# Fitting a nanobody to the RimM PRC barrel

The nanobody covers a patch of hydrophobic strand residues, rimmed by loops that carry polar, charged and aromatic side chains. This surface belongs to the PRC barrel domain of ribosome maturation factor RimM from Pseudomonas fluorescens. All structures and binding outcomes here are computed, not measured.

Target: TDGEYYWYQLEGLKVIDQLGQLFGKIDHLLETGANDVMVVKPCAGSLDDRERLLPYTKQCVLAVDLEAGEMKVEWDADF

Starting nanobody: EVQLLESGGGLVQPGGSLRLSCAASGFTEDYYFDSWVRQAPGKGPEWVSGIDSKGGSTYYADSVKGRFTISRDNSKNTLYLQMNSLRAEDTAVYYCAKIDFDEYSGDWFAYRGQGTLVTVSS

Structure prediction before any mutation:
């Protein structure tokens, strides 16, 4: 459906926030009772060396570009 | 105002155990995902464990599987981390964290406490 992806398609995507900051790459997803949670690990060029947990929701995930290997998110870099 | 307060840290010998607590107050929706994150000296924050606040499913980083147990007491609004078979590499400041969705505002909020220090040393 619109914007729906298999987990293997999401793994490895670069996660870039609304300010253009690279958080890292999606390492894996955690299946929860409400929404999946993306575990994002730092990679070369990342803003910092912080692992982050981001919800896989329409409010957080702004765009997925599988050809570019990128996901854009709305998320506070300090969390 | 949302507050997360960790406690239970301290100095423990290798092979020992500690139980961390995280008391939560002031949030409007206990809907989402609670977790523990640790930060060892000179390193970036590392995700340790998580729990689905509704479904009760638990998740662990490979480095702690079989040694740590996350749990939650909803009647006390408190998150726990039972840490067994502790090793020097577990030395870190441990933070509880919460990702919460406010259905009224439609926004996501992330919260993190002040942390509690765990030192594993002879």
């Amino acid at each position: 459906t619109d914007g729906e992806y298999y987990w293997y398609q999401l793994e490895g995507l670069k996660v870039i926030d609304q300010l253009g900051q690279l958080f890292g790459k999606i390492d894996h997803l955690l299946e929860t009772g409400a929404n999946d949670v993306m575990v994002v690990k730092p990679c070369a060029g990342s803003l910092d060396d912080r692992e982050r947990l981001l919800p896989y929701t329409k409010q957080c995930v702004l765009a997925v570009d599988l050809e570019a290997g990128e996901m854009k998110v709305e998320w506070d870099a300090d969390f | 105002e949302v507050q997360l307060l960790e406690s239970g840290g301290g100095l423990v010998q290798p092979g020992g155990s500690l139980r961390l607590s995280c008391a939560a107050s002031g949030f409007t929706e206990d809907y989402y995902f609670d977790s523990w994150v640790r930060q060892a000296p000179g390193k970036g924050p590392e995700w340790v464990s998580g729990i689905d606040s509704k479904g009760g499913s638990t998740y662990y980083a490979d480095s702690v599987k079989g040694r740590f147990t996350i749990s939650r007491d909803n009647s006390k609004n408190t998150l726990y981390l039972q840490m067994n078979s502790l090793r020097a590499e577990d030395t870190a400041v441990y933070y509880c964290a919460k990702i919460d969705f406010d259905e009224y505002s439609g926004d996501w909020f992330a919260y993190r406490g002040q942390g509690t220090l765990v030192t594993v040393s002879s």

Numbering runs sequentially along each chain, without an antibody scheme. Every swap is in the binder, and each trial starts from the best design so far.

## Trial 1: Y32N, D52T, F101S

In CDR2, D52 rests on target T32 and hydrogen-bonds to the backbone of target G33. Y32 (CDR1) and F101 (CDR3) make no steady contact. Is binding stronger or weaker after these swaps?

Prediction: Weaker. The variant cannot be placed reliably on the target. Losing the aspartate's hydrogen bond may contribute, but no swap is tested alone.

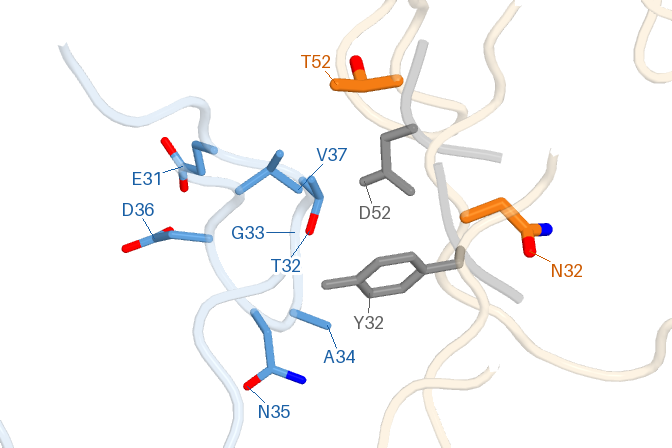
D52T and Y32N beside target residues E31 to V37, with old side chains gray, new ones orange and the target blue. These views use one predicted model apiece and draw its polar contacts as dashes; a bond that most other predictions lack is treated as absent in the text.

## Trial 2: Y31N, W108V

Y31 in CDR1 touches target A34. W108 in CDR3 covers target P55, T57, C60 and W75, hydrogen-bonding to that threonine. Might this variant bind more poorly?

Prediction: No; it should bind better, and both swaps stay. N31 still touches target A34. V108 keeps target P55, T57 and W75, and its backbone hydrogen-bonds to target Q59. A compact hydrophobic side chain may seat the loop better, though either swap could be responsible.

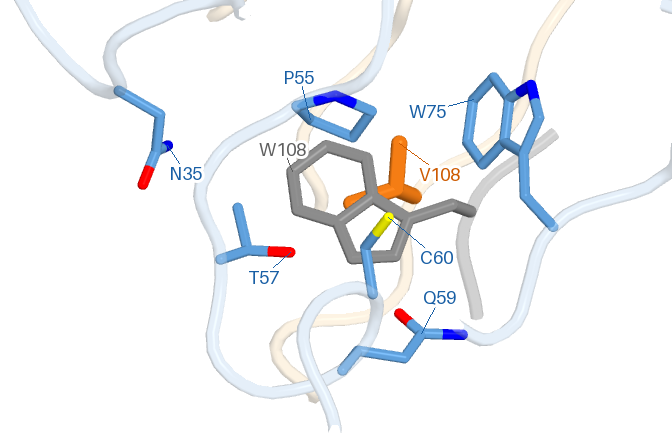
W108V among target P55, T57, Q59, C60 and W75.

## Trial 3: D107H

D107 in CDR3 lies against target Q59 and bonds to it through its own backbone. Which tag suits D107H: better, worse or tie?

Prediction: Worse, by a wide margin. No dependable binding position emerges, so contacts cannot explain the drop. The histidine ring may fit this loop poorly.

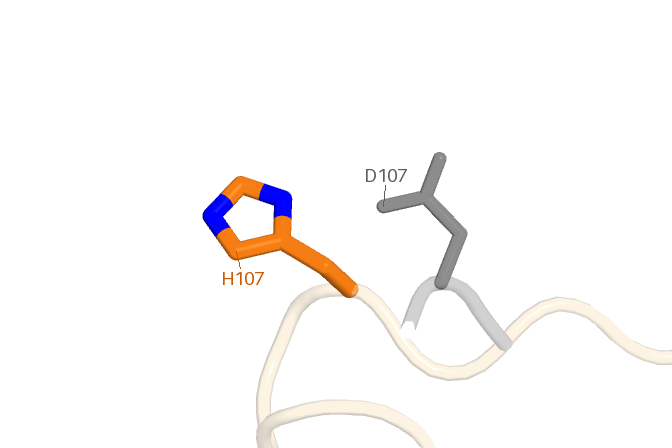
D107H, with the earlier binder overlaid on the new pose and no target residue near enough to draw.

## Trial 4: I99W, V108F

I99 in CDR3 touches target L53 and P55, while V108 meets target P55, T57 and W75. Are two aromatic replacements likely to reinforce the interaction?

Prediction: No, it is likely left as is, and neither is kept. W99 additionally reaches target V37, L54, W75 and F79, while F108 loses target T57. The binder shifts, and its framework P45 loses a backbone hydrogen bond with target E51, perhaps offsetting the extra packing.

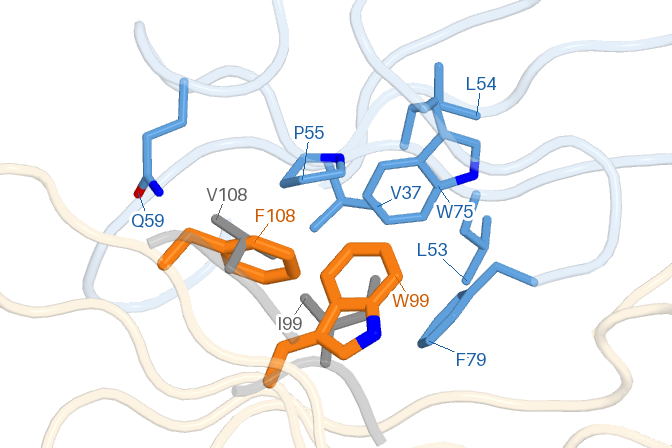
I99W and V108F with target V37, L53, P55, W75 and F79.

## Trial 5: G55R, S57N, A110P

In CDR2, G55 has no steady contact and S57 grazes target E31. A110 in CDR3 sits on target W75 and F79. Which word fits this variant's binding, stronger or weaker?

Prediction: Stronger, and all three swaps carry forward. R55 reaches target G33, although binder D52 loses its hydrogen bond there. N57 and P110 keep their predecessors' contacts. Arginine may suit this acidic target, and proline may stiffen CDR3, but their effects are not separated here.

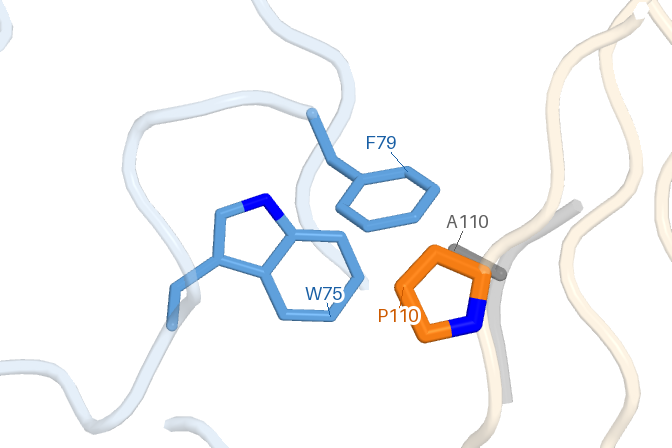
A110P beside target W75 and F79.

## Trial 6: K54H, Y59K, F101Q

In CDR2, K54 touches target G33, and Y59 lies on target L30 and E31, bonding to the latter's backbone. F101 now rests on target N35, P55 and T57. Should we expect poorer binding?

Prediction: Yes, far poorer. The model finds no convincing placement. Replacing two aromatic rings with flexible polar chains probably removes useful packing, though no single swap can be blamed.

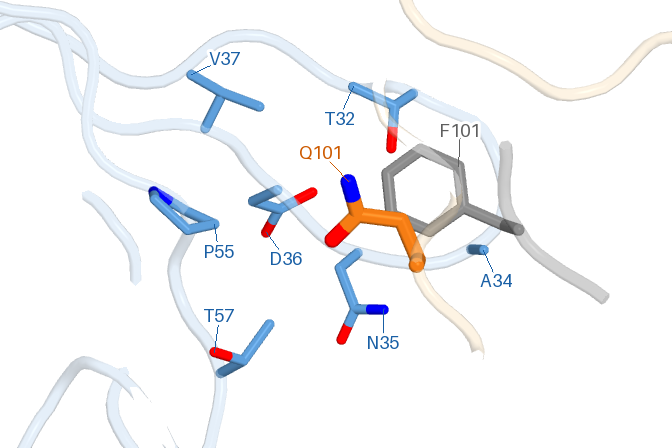
F101Q near target N35, P55 and T57, with the earlier binder overlaid on the new pose.

## Trial 7: R55G, F101H, P110A

R55 touches target G33, F101 covers target N35, P55 and T57, and P110 meets target W75 and F79. Is this variant better, worse or tied?

Prediction: Far worse, with no trustworthy pose. Two swaps restore residues that earlier designs tolerate, so suspicion falls on F101H. Its more polar ring may be a poor partner for target P55.

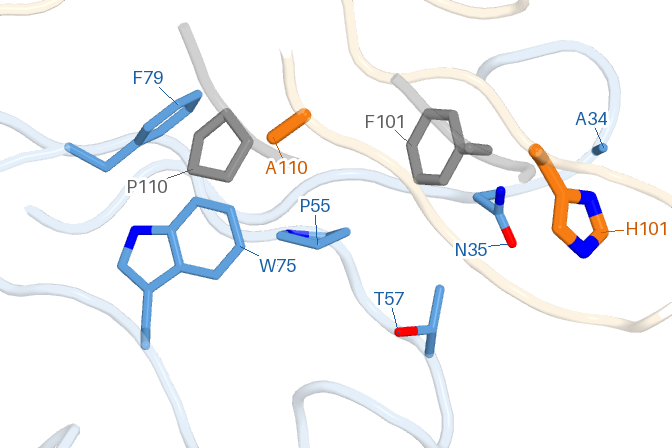
F101H and P110A with target N35, P55, T57, W75 and F79.

## Trial 8: E103D

E103 in CDR3 has no lasting contact with the target. Is shortening it by one carbon likely to reinforce the interaction?

Prediction: No, it is likely to undermine it severely. D103 brushes target N35 and Q59. Binder F101 trades target T57 for A34, and binder W47 loses target V39. These small changes do not readily explain so large a drop.

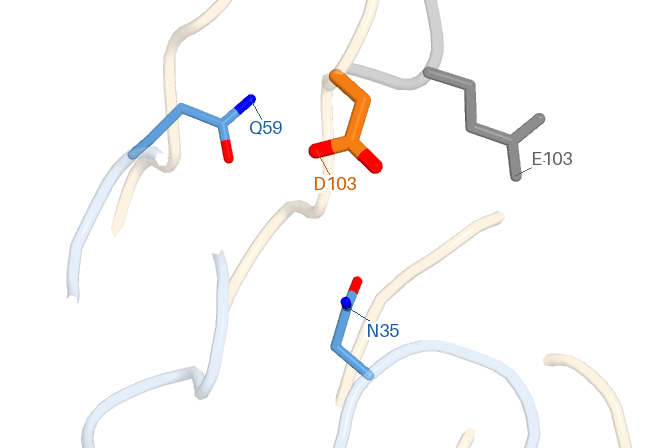
E103D near target N35 and Q59.

## Trial 9: G106N, P110V

In CDR3, G106 skims target Q59, and P110 rests on target W75 and F79. Does binding come out stronger or weaker?

Prediction: Weaker. N106 gains a backbone hydrogen bond to target Q59 and V110 keeps both aromatic partners, but binder F33 and F101 lose some packing. Glycine permits unusual turns and proline restricts the backbone, so replacing them may reshape the loop.

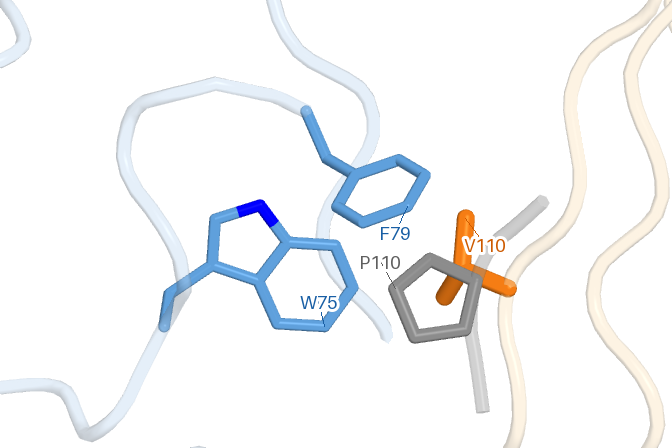
P110V beside target W75 and F79.

## Trial 10: N31Y, F101T, V108Q

N31 lightly touches target A34 and N35. F101 and V108 both press on target P55 and T57, among other neighbors. Might these swaps weaken binding?

Prediction: Yes, poorer binding is expected. Y31 meets target G33 and A34, T101 makes backbone hydrogen bonds with target N35, and Q108 bonds to target T57 and Q59. Neither CDR3 residue still covers target P55. New hydrogen bonds, which compete with water, may not repay that lost hydrophobic contact.

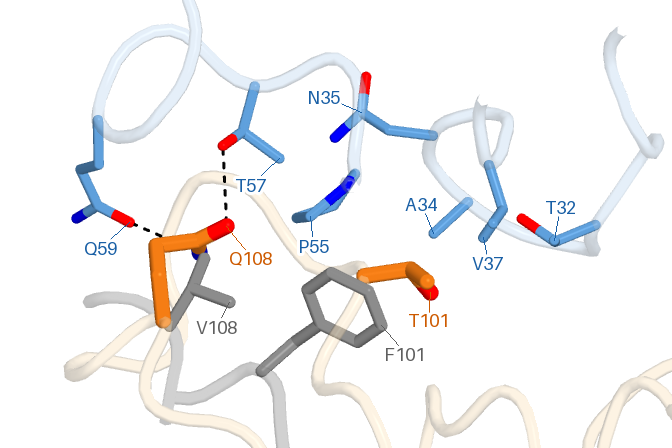
V108Q and F101T with target N35, P55, T57 and Q59.

## Trial 11: D107K

D107 now only grazes target Q59. Does reversing its charge earn a tag of better, worse or tie?

Prediction: Better, and K107 is kept. It too only grazes target Q59, so contacts offer little explanation. A positive charge may complement the target's net negative charge. Removing the acid is evidently not enough, since the mostly neutral histidine fares badly in trial 3.

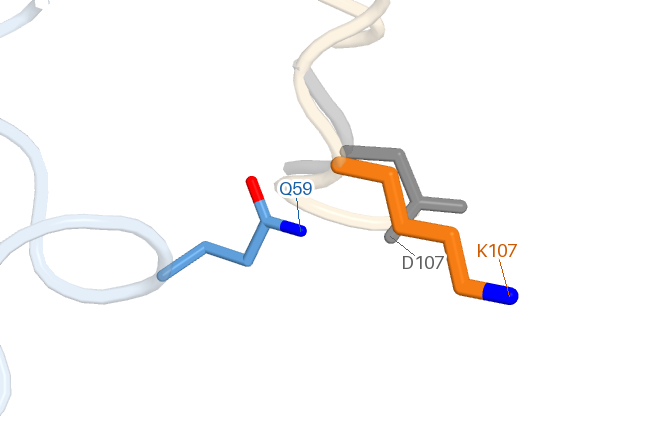
D107K beside target Q59.

## Trial 12: P110A

P110 lies against target W75 and F79. Is a return to alanine likely to reinforce the interaction?

Prediction: No, it is likely unchanged, and proline stays. A110 touches the same rings, so either small side chain seems adequate. This suggests that the other swaps matter more in trials 5 and 7.

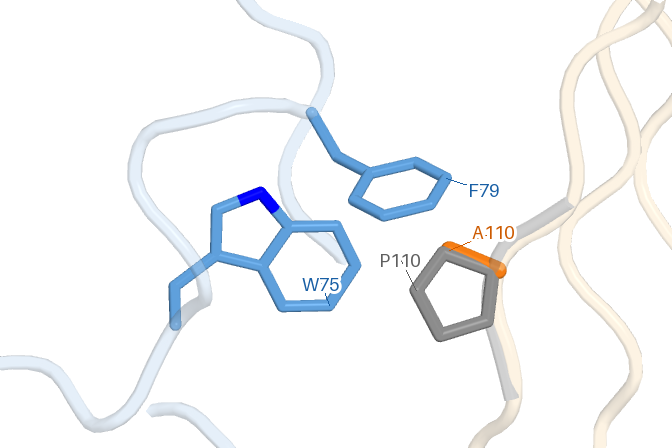
P110A against target W75 and F79.

## Trial 13: I99L, E103D

I99 touches target P55, while E103 has no steady partner. Is this variant's binding stronger or weaker?

Prediction: Neither; it is about equal, and the pair is set aside. L99 packs against target V37 and W75 instead, and D103 makes no steady contact. Leucine may offset the cost of E103D seen in trial 8, although K107 has also arrived since then.

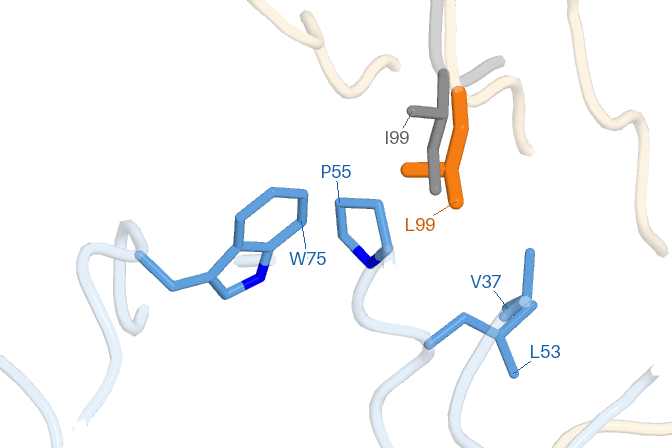
I99L among target V37, L53, P55 and W75.

## Trial 14: D34E, I99L, F109K

I99 rests on target P55. Binder D34 (CDR1) and F109 (CDR3) have no stable target contacts. Might this combination bind more poorly?

Prediction: No; binding should be similar, and nothing is carried forward. L99 again meets target V37 and W75, while E34 and K109 find no steady partner. Framework R112 gains a salt bridge with target D78, but binder F101 loses target T57, so gains and losses may cancel.

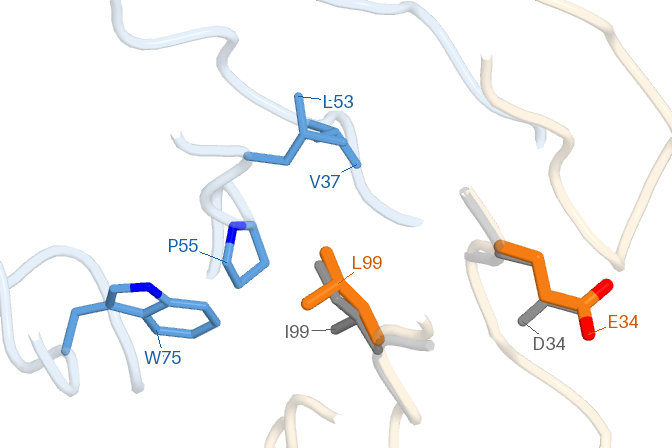
I99L and D34E with target V37, L53, P55 and W75.

## Trial 15: I99L, F109K

Again I99 starts on target P55 and F109 lacks a steady contact, but binder D34 is left alone. Which tag applies: better, worse or tie?

Prediction: Better, and both swaps stay. L99 reaches target V37 and W75, and binder R112 pairs with target D78. Leucine's branching may suit this hydrophobic patch, though F109K could share the credit. Comparison with trial 14 implies that D34E cancels the gain.

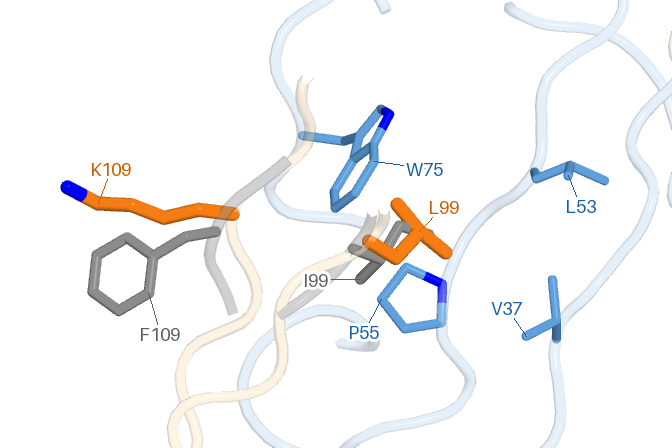
I99L and F109K with target V37, L53, P55 and W75.

## Trial 16: N31L, D52H

N31 brushes target A34 and N35, and D52 sits against target T32. Are these swaps likely to reinforce the interaction?

Prediction: No, they likely undermine it greatly. The binder has no reliable placement. Trial 1 also replaces D52 and loses its pose, hinting that aspartate suits this spot, but neither trial isolates it.

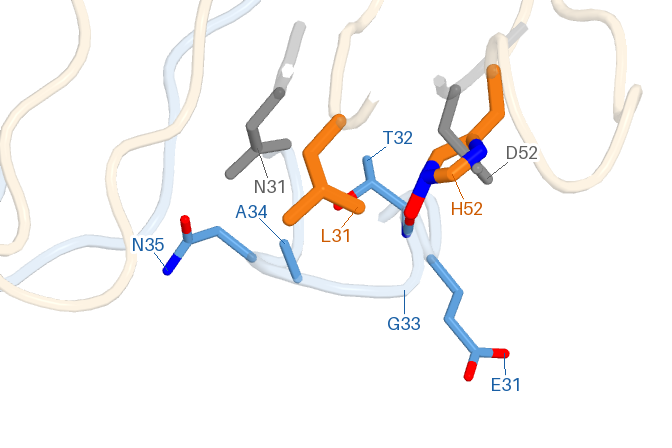
D52H and N31L along target residues E31 to N35.

## Trial 17: N31W

N31 makes only glancing contact with target A34 and N35. Might a bulky tryptophan make binding poorer?

Prediction: No; it should be similar, and N31 stays. W31 finds no steady contact. Binder Y32 takes over target N35 and P55 from binder F101, an exchange that may explain the tie.

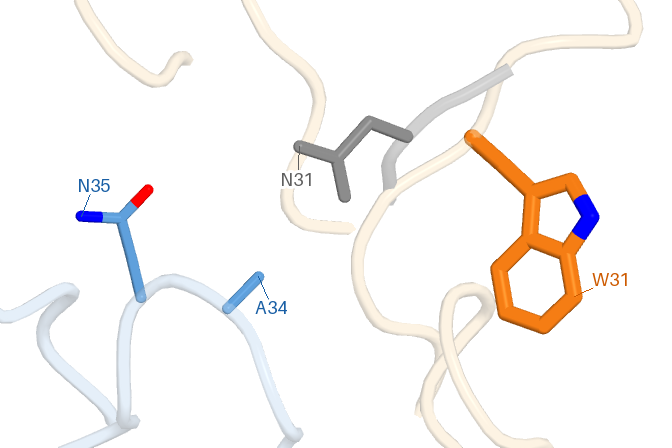
N31W near target A34 and N35.

## Trial 18: F33V, L99Y, K107E

F33 in CDR1 spans target L30, T32, V37 and L53. L99 touches target V37 and W75, and K107 skims target Q59. Should poorer binding be expected?

Prediction: Yes, much poorer. V33 retains only target T32, Y99 meets target W75 and F79, and E107 contacts target Q59. The binder shifts, breaking the backbone bond between its P45 and target E51. Lost hydrophobic cover and added negative charge may both contribute.

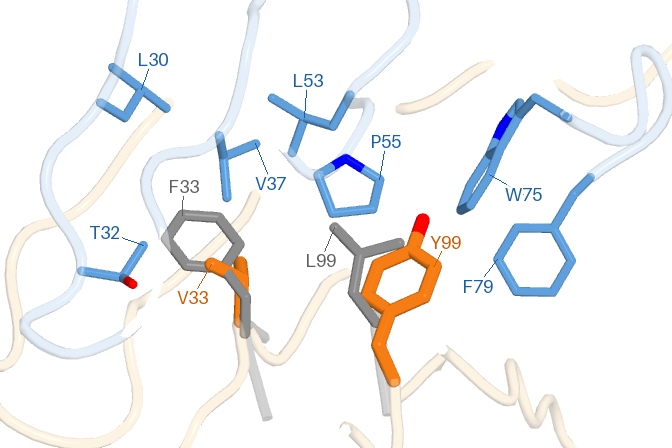
L99Y and F33V with target L30, T32, V37, L53, W75 and F79.

## The best design

The design from trial 15 is best overall and is predicted to bind far better than the start. It carries Y31N, G55R, S57N, I99L, D107K, W108V, F109K and A110P.

Final nanobody: EVQLLESGGGLVQPGGSLRLSCAASGFTEDNYFDSWVRQAPGKGPEWVSGIDSKRGNTYYADSVKGRFTISRDNSKNTLYLQMNSLRAEDTAVYYCAKLDFDEYSGKVKPYRGQGTLVTVSS

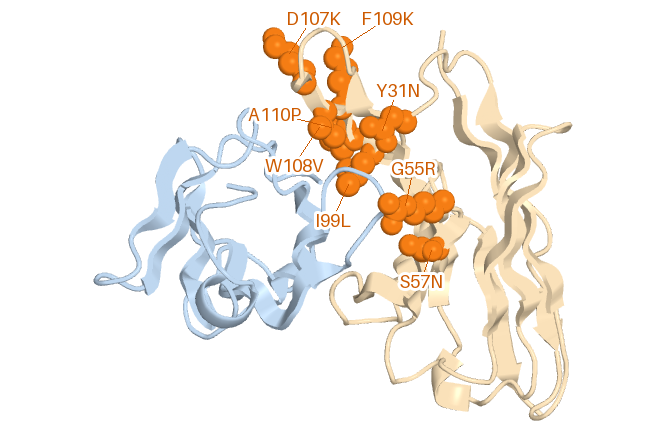
The final complex, with the target pale blue, the binder pale orange and side chains that differ from the start as orange spheres.

## What this target wants

The predictions favor hydrophobic cover over the target's strands. Binder F33, W47 and Y59 together lay aromatic rings across target L30, V37, V39 and L53, while binder F101 and V108 cover target P55. Leucine at binder position 99 and proline or alanine at 110 suit the area around target W75. Extra aromatic bulk at binder positions 99 and 108 brings no predicted gain.

At the rim, the favored design keeps backbone-mediated hydrogen bonds from P45, W47 and Y59 to target E31, D52 against target T32, and R112 paired with target D78. Lysine is preferred at binder position 107.

The predictions argue against histidine at binder position 107 and, less certainly, against shrinking F33, making F101 polar or replacing D52. They also urge care with E103D and D34E, since even conservative swaps at binder residues without steady contacts can carry a cost.